We began with an 83-residue minibinder that sat against its target, an SseB protein N-terminal domain-containing protein from Cyanophyceae, using a run of strands and a helix.

Target sequence: MTIDRQLQKLIEDAPSEANLRKAIQVVSPIISNIASQLQHLEYYILQTANRQWLQATIAHKDNPTQSKRVIYAYPSLSSAAGDKLAASTPNLMAIPVPVAQLLFQLPSITPVDSLIFIETEARDQAIEVRRDDIKAMFHSRLSQHARRQVPPDIA

Starting design: QAVIRRRRLNDDDELTDDGFRRAGSISFYSLREALKELAKKLKKAKENGKKVSKKIIDRVRKAADDLDISEKIFLRNALEELQ

In silico complex, binder last:
């Protein structure tokens, strides 16, 4: 499914409130631009039966107080199955998630610092997208292009 | 422009070009639990005098239990942008 089809599906699945669908439309070019630099249209996420996504903590080896929390997105089921934490954690599943959904959802994954999109079966090359960066790009676009049509009961 | 960073990893999925290694701990993210926490934050904001309607609090709570992932994502993103 192409990125354009994925974005159209996000719009179609959105509640029928005009400001929510407009928000997807306003940020879609950011999602398309990032997605064009990724090698795959969907990635596998390690998930529990309760739809919880696995997060790993990584720390700087020279300064262990510098840590970040990441979600890995794998190019295939077999690549996801090779994760050492997945192998030692029972009842994890690798599920395919469209890139447009991953990028649109990332700002809301509050405890996570980055998505790491693994691009090769050898798992030696990846693309990192920081949550704060994409959140700032969405916020800038939404603030620039609209007096937000806040649902009447939010403000 | 580009918000991506090209990375190199080792067999343990550690960012070797960035100097990060696995710290051995894991945790789990749930959109359902994130929406429940947002509903609690909105209720607290309303108790502290902010203009937050009960209708929105109830809609966020209901979305936390709904299997429709797209509404959950949209509510979370939209409400984060307003804070």

The binder's first strand paired with the target's backbone from Asp124 to Glu128, and its third and fourth strands followed target Trp53 to Lys61. Its third helix lay across a patch that included target Leu10, Pro15 and Phe104. All structures and effects on binding were computed with a model, and none was measured.

The first mutant changed alanine 23 to arginine and tyrosine 29 to tryptophan. Ala23, in a loop, had a backbone hydrogen bond with target Thr57, while Tyr29, on the fourth strand, rested against target Gln55, Ile109 and Pro111. The pair was predicted to be helpful and became the current lead. Arg23 reached target Ala59, and Trp29 lay against target Trp53 and Ile109. The larger ring may have covered that nonpolar surface better, though this comparison could not separate the mutations.

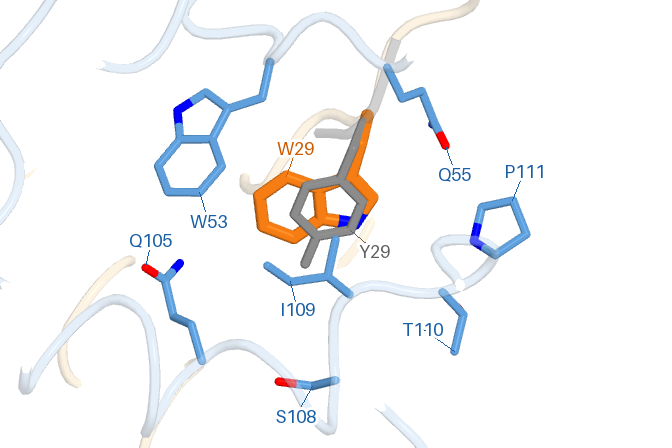
Tyrosine 29 to tryptophan, with the old side chain gray, the new one orange, and target residues including Trp53, Ile109 and Pro111 blue. These views use one predicted model apiece and draw its polar contacts as dashes; only those that persist from model to model count as bonds in the text.

Next came leucine 9 to isoleucine, phenylalanine 20 to tyrosine, isoleucine 69 to leucine and arginine 76 to valine. On the strands, Leu9 had touched target Arg123 and Ala126, and Phe20 target Ile58 through His60, Ser67 and Lys68. Neither helix residue had a steady partner. This mutant scored above the current lead, and all four mutations were kept. Ile9 added target Ile118, Asp124 and Gln125 to its packing, Tyr20 hydrogen-bonded to target Gln66, Val76 met target Ser108, and Leu69 grazed target Arg51. Closer strand packing was one plausible contributor.

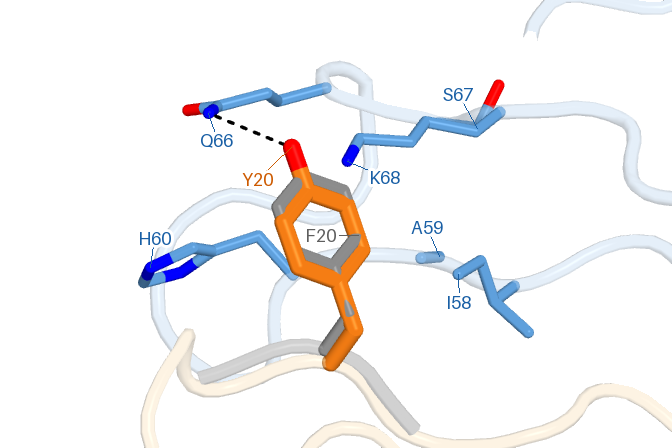
Phenylalanine 20 to tyrosine, beside target Ile58, His60, Gln66 and Lys68.

We then reverted arginine 23 to alanine, shortening a side chain that lay on target Thr57 and Ala59. The mutation was predicted to be harmless, and the current lead kept its arginine. Ala23 lost target Ala59 but retained the backbone bond, which suggested that Trp29 had supplied the earlier gain.

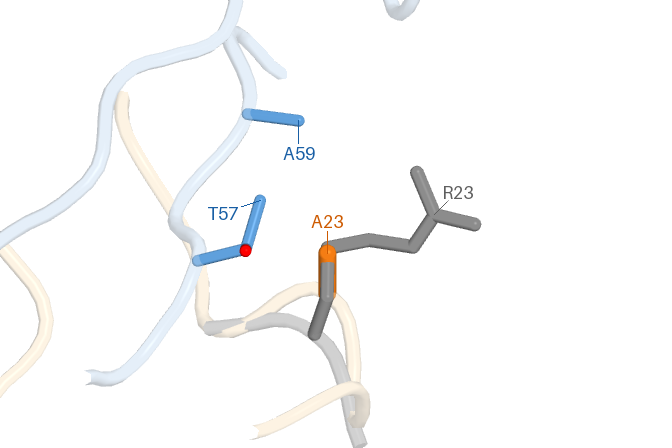
Arginine 23 to alanine, beside target Thr57 and Ala59.

Another mutant combined serine 25 to leucine with glutamate 81 to aspartate. Ser25, in a loop, had skimmed target Ala56 and Thr57, and Glu81, on the third helix, had touched target Leu142. Predicted binding was weaker. Leu25 made a backbone bond with target Thr57, but Asp81 had no lasting contact, perhaps because it was too short. Either mutation could have been responsible.

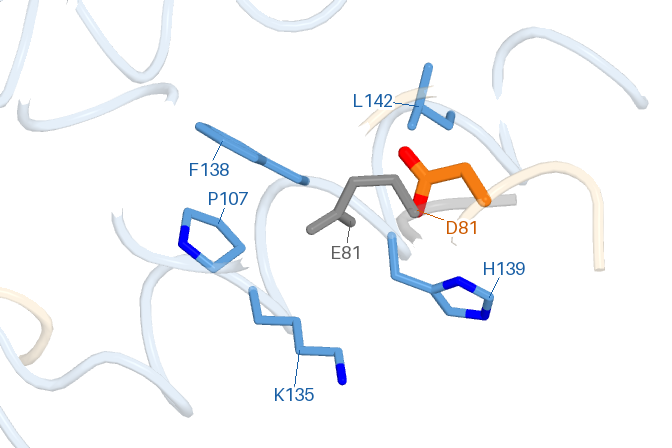
Glutamate 81 to aspartate, near target Lys135, His139 and Leu142.

Tyrosine 20 to leucine replaced the ring lying between target Ile58, His60 and Lys68 and bonding to target Gln66. The predicted effect was negative. Leucine still touched target Ile58 through His60 but missed Gln66 and Lys68, so hydrophobicity without the ring's reach was apparently insufficient.

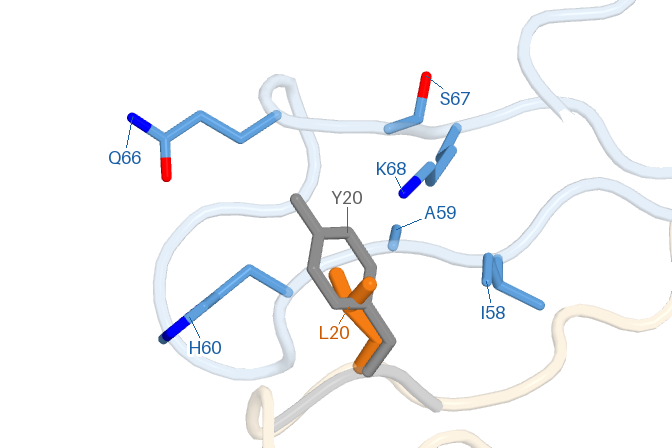
Tyrosine 20 to leucine, with target Ile58, His60, Gln66 and Lys68.

On the first strand, we changed arginine 5 to alanine and isoleucine 9 to methionine. Arg5 had formed a salt bridge with target Asp133, and Ile9 had nestled against target Ile118 and Arg123 through Ala126. The mutant scored below the current lead. Both backbone bonds survived, but the salt bridge vanished, and Met9 traded target Arg123 and Gln125 for Tyr72. Either loss might have mattered.

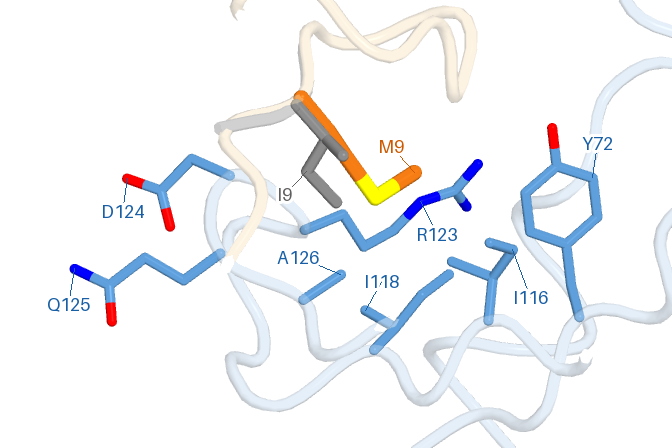
Isoleucine 9 to methionine, among target Tyr72, Ile118, Arg123 and Ala126.

Aspartate 68 to serine altered a loop residue with no stable partner on the target. It was predicted to be helpful and was carried forward. Ser68 hydrogen-bonded to the backbone of target Asp13, and neighbouring Leu69 settled on target Gln101. Removing a negative charge near an acidic target residue probably eased the approach.

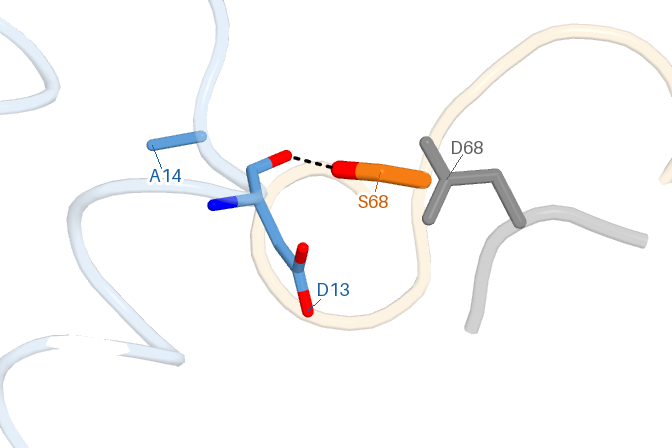
Aspartate 68 to serine near target Asp13 and Ala14, with the old binder laid onto the new pose.

Aspartate 18 to histidine came with leucine 69 to proline. Asp18, in a loop, had paired with the charge of target Lys68, while Leu69 had leaned on target Gln101. The combination was predicted to be harmful. His18 only brushed target His60, and Pro69 scarcely reached target Gln101. The lost salt bridge or proline's constraint on the helix backbone could have explained it.

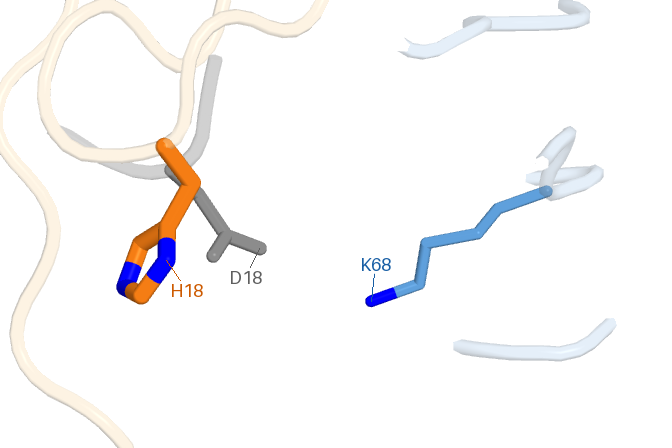
Aspartate 18 to histidine, beside target Lys68.

We next took isoleucine 9 to leucine, at the site formed by target Ile118 and Arg123 through Ala126. Predicted binding was weaker. Leucine kept most of those contacts but lost target Gln125, and binder Asp13 lost its hydrogen bond to target Tyr74. Isoleucine branches close to the backbone, which favors strands and may have fitted better here.

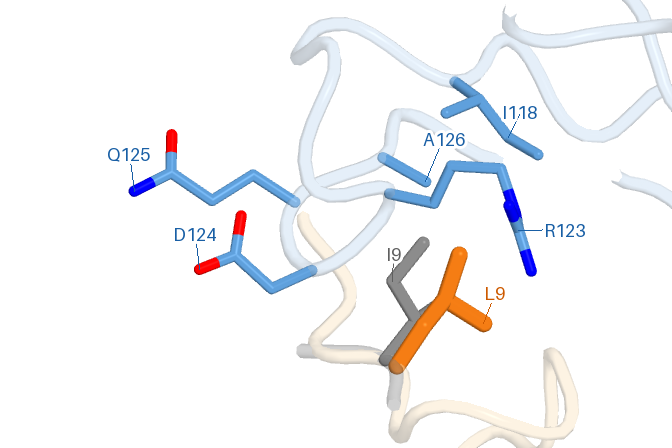
Isoleucine 9 to leucine, against target Ile118 and Arg123 through Ala126.

Leucine 67 to glycine removed a loop side chain that had no consistent contact with the target. The predicted effect was positive, and this became the current lead. Gly67 made no steady contact either, but Leu69 gained a backbone hydrogen bond to target Asp13 as other helix contacts came and went. A more flexible loop may have let the helix reseat.

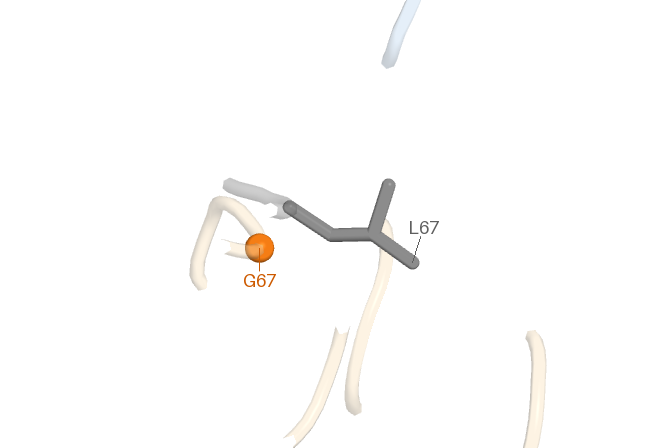
Leucine 67 to glycine, with no target residue near enough to draw.

One mutant joined arginine 7 to valine, aspartate 13 to tryptophan, phenylalanine 28 to tyrosine and serine 70 to asparagine. Binder Arg7 and Asp13 had formed salt bridges with target Glu128 and Arg123, respectively. Phe28 had covered target Thr48, Gln52 and Leu54, and Ser70 had hydrogen-bonded to target Leu10 and Asp13. It scored below the current lead. Tyr28 kept the same partners, but both salt bridges and the serine's bonds disappeared, and Ile9 lost packing, possibly through crowding by Trp13. No single cause was isolated.

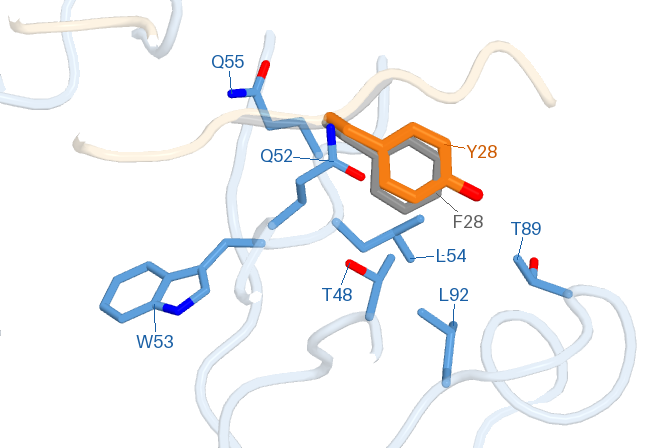
Phenylalanine 28 to tyrosine, beside target Thr48, Gln52 and Leu54.

Then came aspartate 18 to glutamine, phenylalanine 28 to methionine, serine 30 to glutamate and leucine 79 to methionine. Asp18 had paired with target Lys68, Phe28 and Ser30 had both touched target Gln52, and Leu79 had no regular partner. Predicted binding was far weaker. The binder could not be placed reliably, leaving no contacts to explain why.

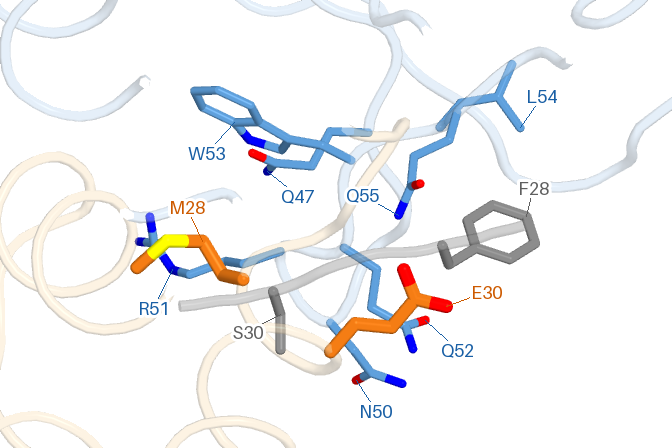
Phenylalanine 28 to methionine and serine 30 to glutamate, laid onto the earlier pose near target Gln52, Trp53 and Leu54.

Tyrosine 20 to alanine trimmed the third-strand side chain that spanned target Ile58 through His60, Gln66 and Lys68. It was predicted to be harmful. Ala20 made only glancing contact with target Ala59 and Lys61, and Ile9 lost its backbone bond to target Asp124. As with leucine, the missing ring seemed the likely cause.

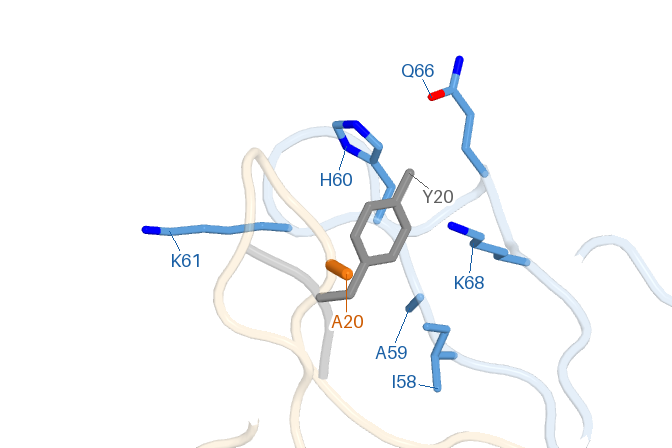
Tyrosine 20 to alanine, with target Ile58 through Lys61, Gln66 and Lys68.

We also combined isoleucine 4 to tryptophan, glycine 19 to leucine, serine 25 to glutamate and tryptophan 29 to methionine. Ile4 had touched target Gln37 and Ile127, Gly19 and Ser25 had hydrogen-bonded to target Lys61 and Thr57, respectively, and Trp29 had covered the patch around target Ile109. The mutant scored far below the current lead. Its position on the target was too uncertain to trace the loss to any one mutation.

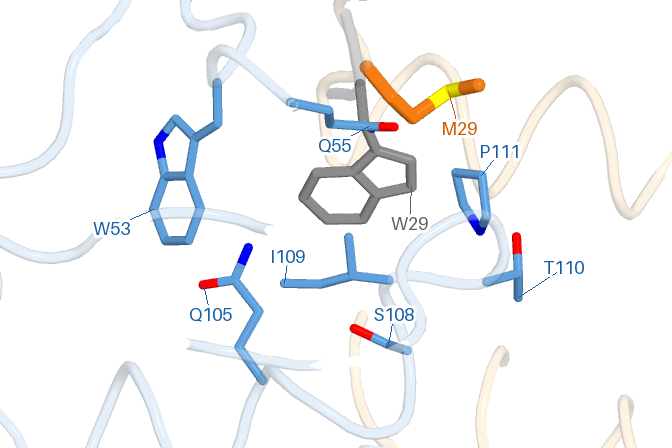
Tryptophan 29 to methionine, with target Trp53, Gln55, Ile109 and Pro111.

Tyrosine 20 to phenylalanine was paired with isoleucine 56 to valine. Tyr20 had hydrogen-bonded to target Gln66, while Ile56, on the second helix, had no firm contact. Predicted binding was about the same, and neither mutation was kept. Phe20 preserved the ring's packing without that bond, and Val56 grazed the target's C-terminus. The ring therefore appeared to matter more than its hydroxyl.

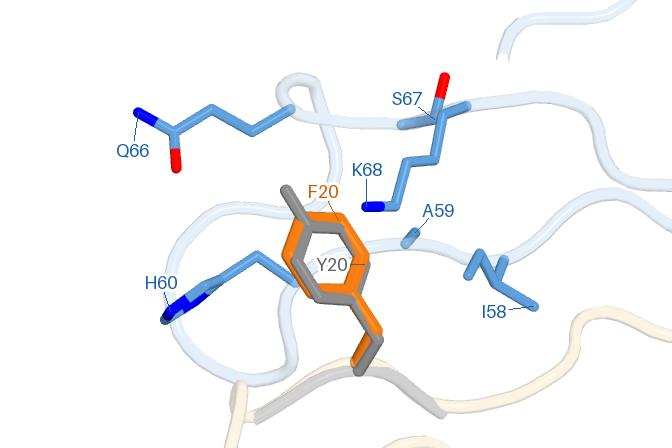
Tyrosine 20 to phenylalanine, beside target Ile58, His60, Gln66 and Lys68.

Arginine 7 to lysine exchanged the first-strand partner of target Glu128. The predicted effect was neutral, and the current lead stayed. Lysine kept both the salt bridge and the backbone bond to target Ala126, suggesting that either positive side chain could serve.

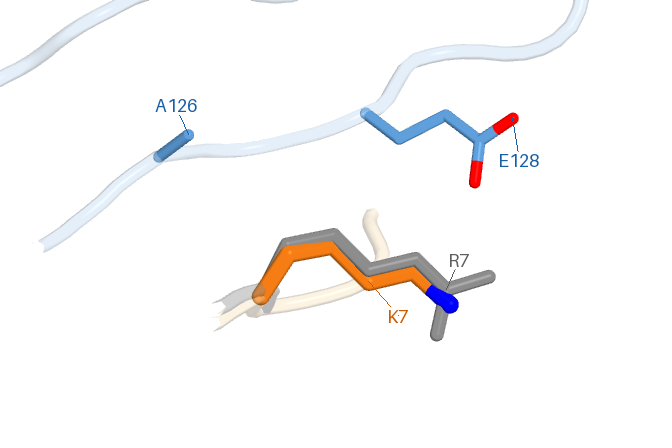
Arginine 7 to lysine, beside target Ala126 and Glu128.

Phenylalanine 74 to leucine changed a third-helix residue that by then rested on target Leu20 and Ala23. Predicted binding was stronger, and the mutant became the current lead. Leu74 touched target Leu20, Ile24 and Phe104, so the smaller, branched side chain probably fitted this hydrophobic patch better than the flat ring.

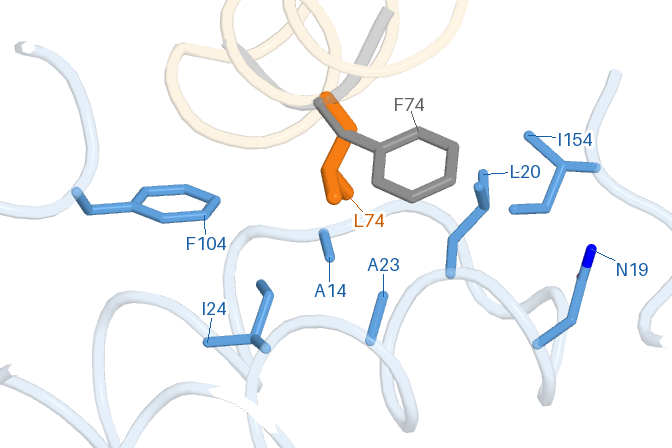
Phenylalanine 74 to leucine, among target Leu20, Ala23, Ile24 and Phe104.

Aspartate 13 to glycine, on the binder's second strand, removed a side chain that bonded to target Tyr74 and Arg123 and sat near target Asp83. It scored about level with the current lead and was not adopted. Gly13 kept only the backbone bond to target Tyr72. Relief from repulsion by target Asp83 may have offset the lost contacts.

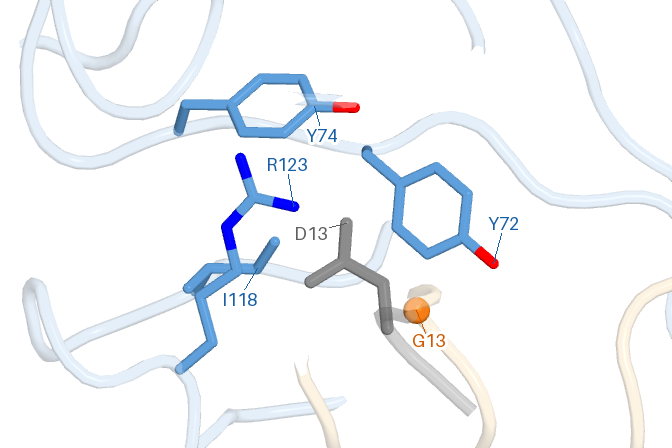
Binder aspartate 13 to glycine, near target Tyr72, Tyr74, Ile118 and Arg123.

The best design overall was the one that introduced Leu74, and it also carried Ile9, Tyr20, Arg23, Trp29, Gly67, Ser68, Leu69 and Val76. It scored far above the start, with a confidently predicted interface.

Final design: QAVIRRRRINDDDELTDDGYRRRGSISFWSLREALKELAKKLKKAKENGKKVSKKIIDRVRKAADDGSLSEKILLVNALEELQ

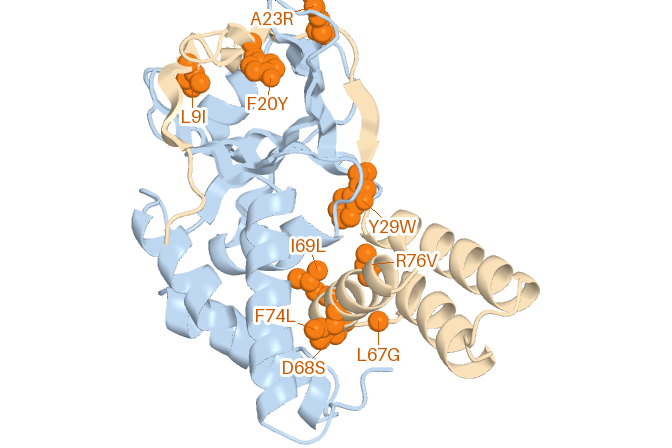
The whole final complex, with the target pale blue, the binder pale orange and side chains that differ from the start as orange spheres.

So what did this target want? The predictions favored binder strands paired with the target's backbone, carrying isoleucine at position 9, an aromatic ring at 20 and probably tryptophan at 29. Around the third helix, they favored glycine at 67, a small neutral hydrogen-bonding residue at 68 facing target Asp13, and leucine at 74 against target Leu20, Ile24 and Phe104. They tolerated lysine at binder position 7, glycine at 13 and alanine at 23.

The predictions argued against leucine at binder position 9 and against losing the ring at 20. Binder Arg5, Asp18, Phe28 and Ser70 also looked worth preserving, with less certainty, because each was replaced only alongside other mutations.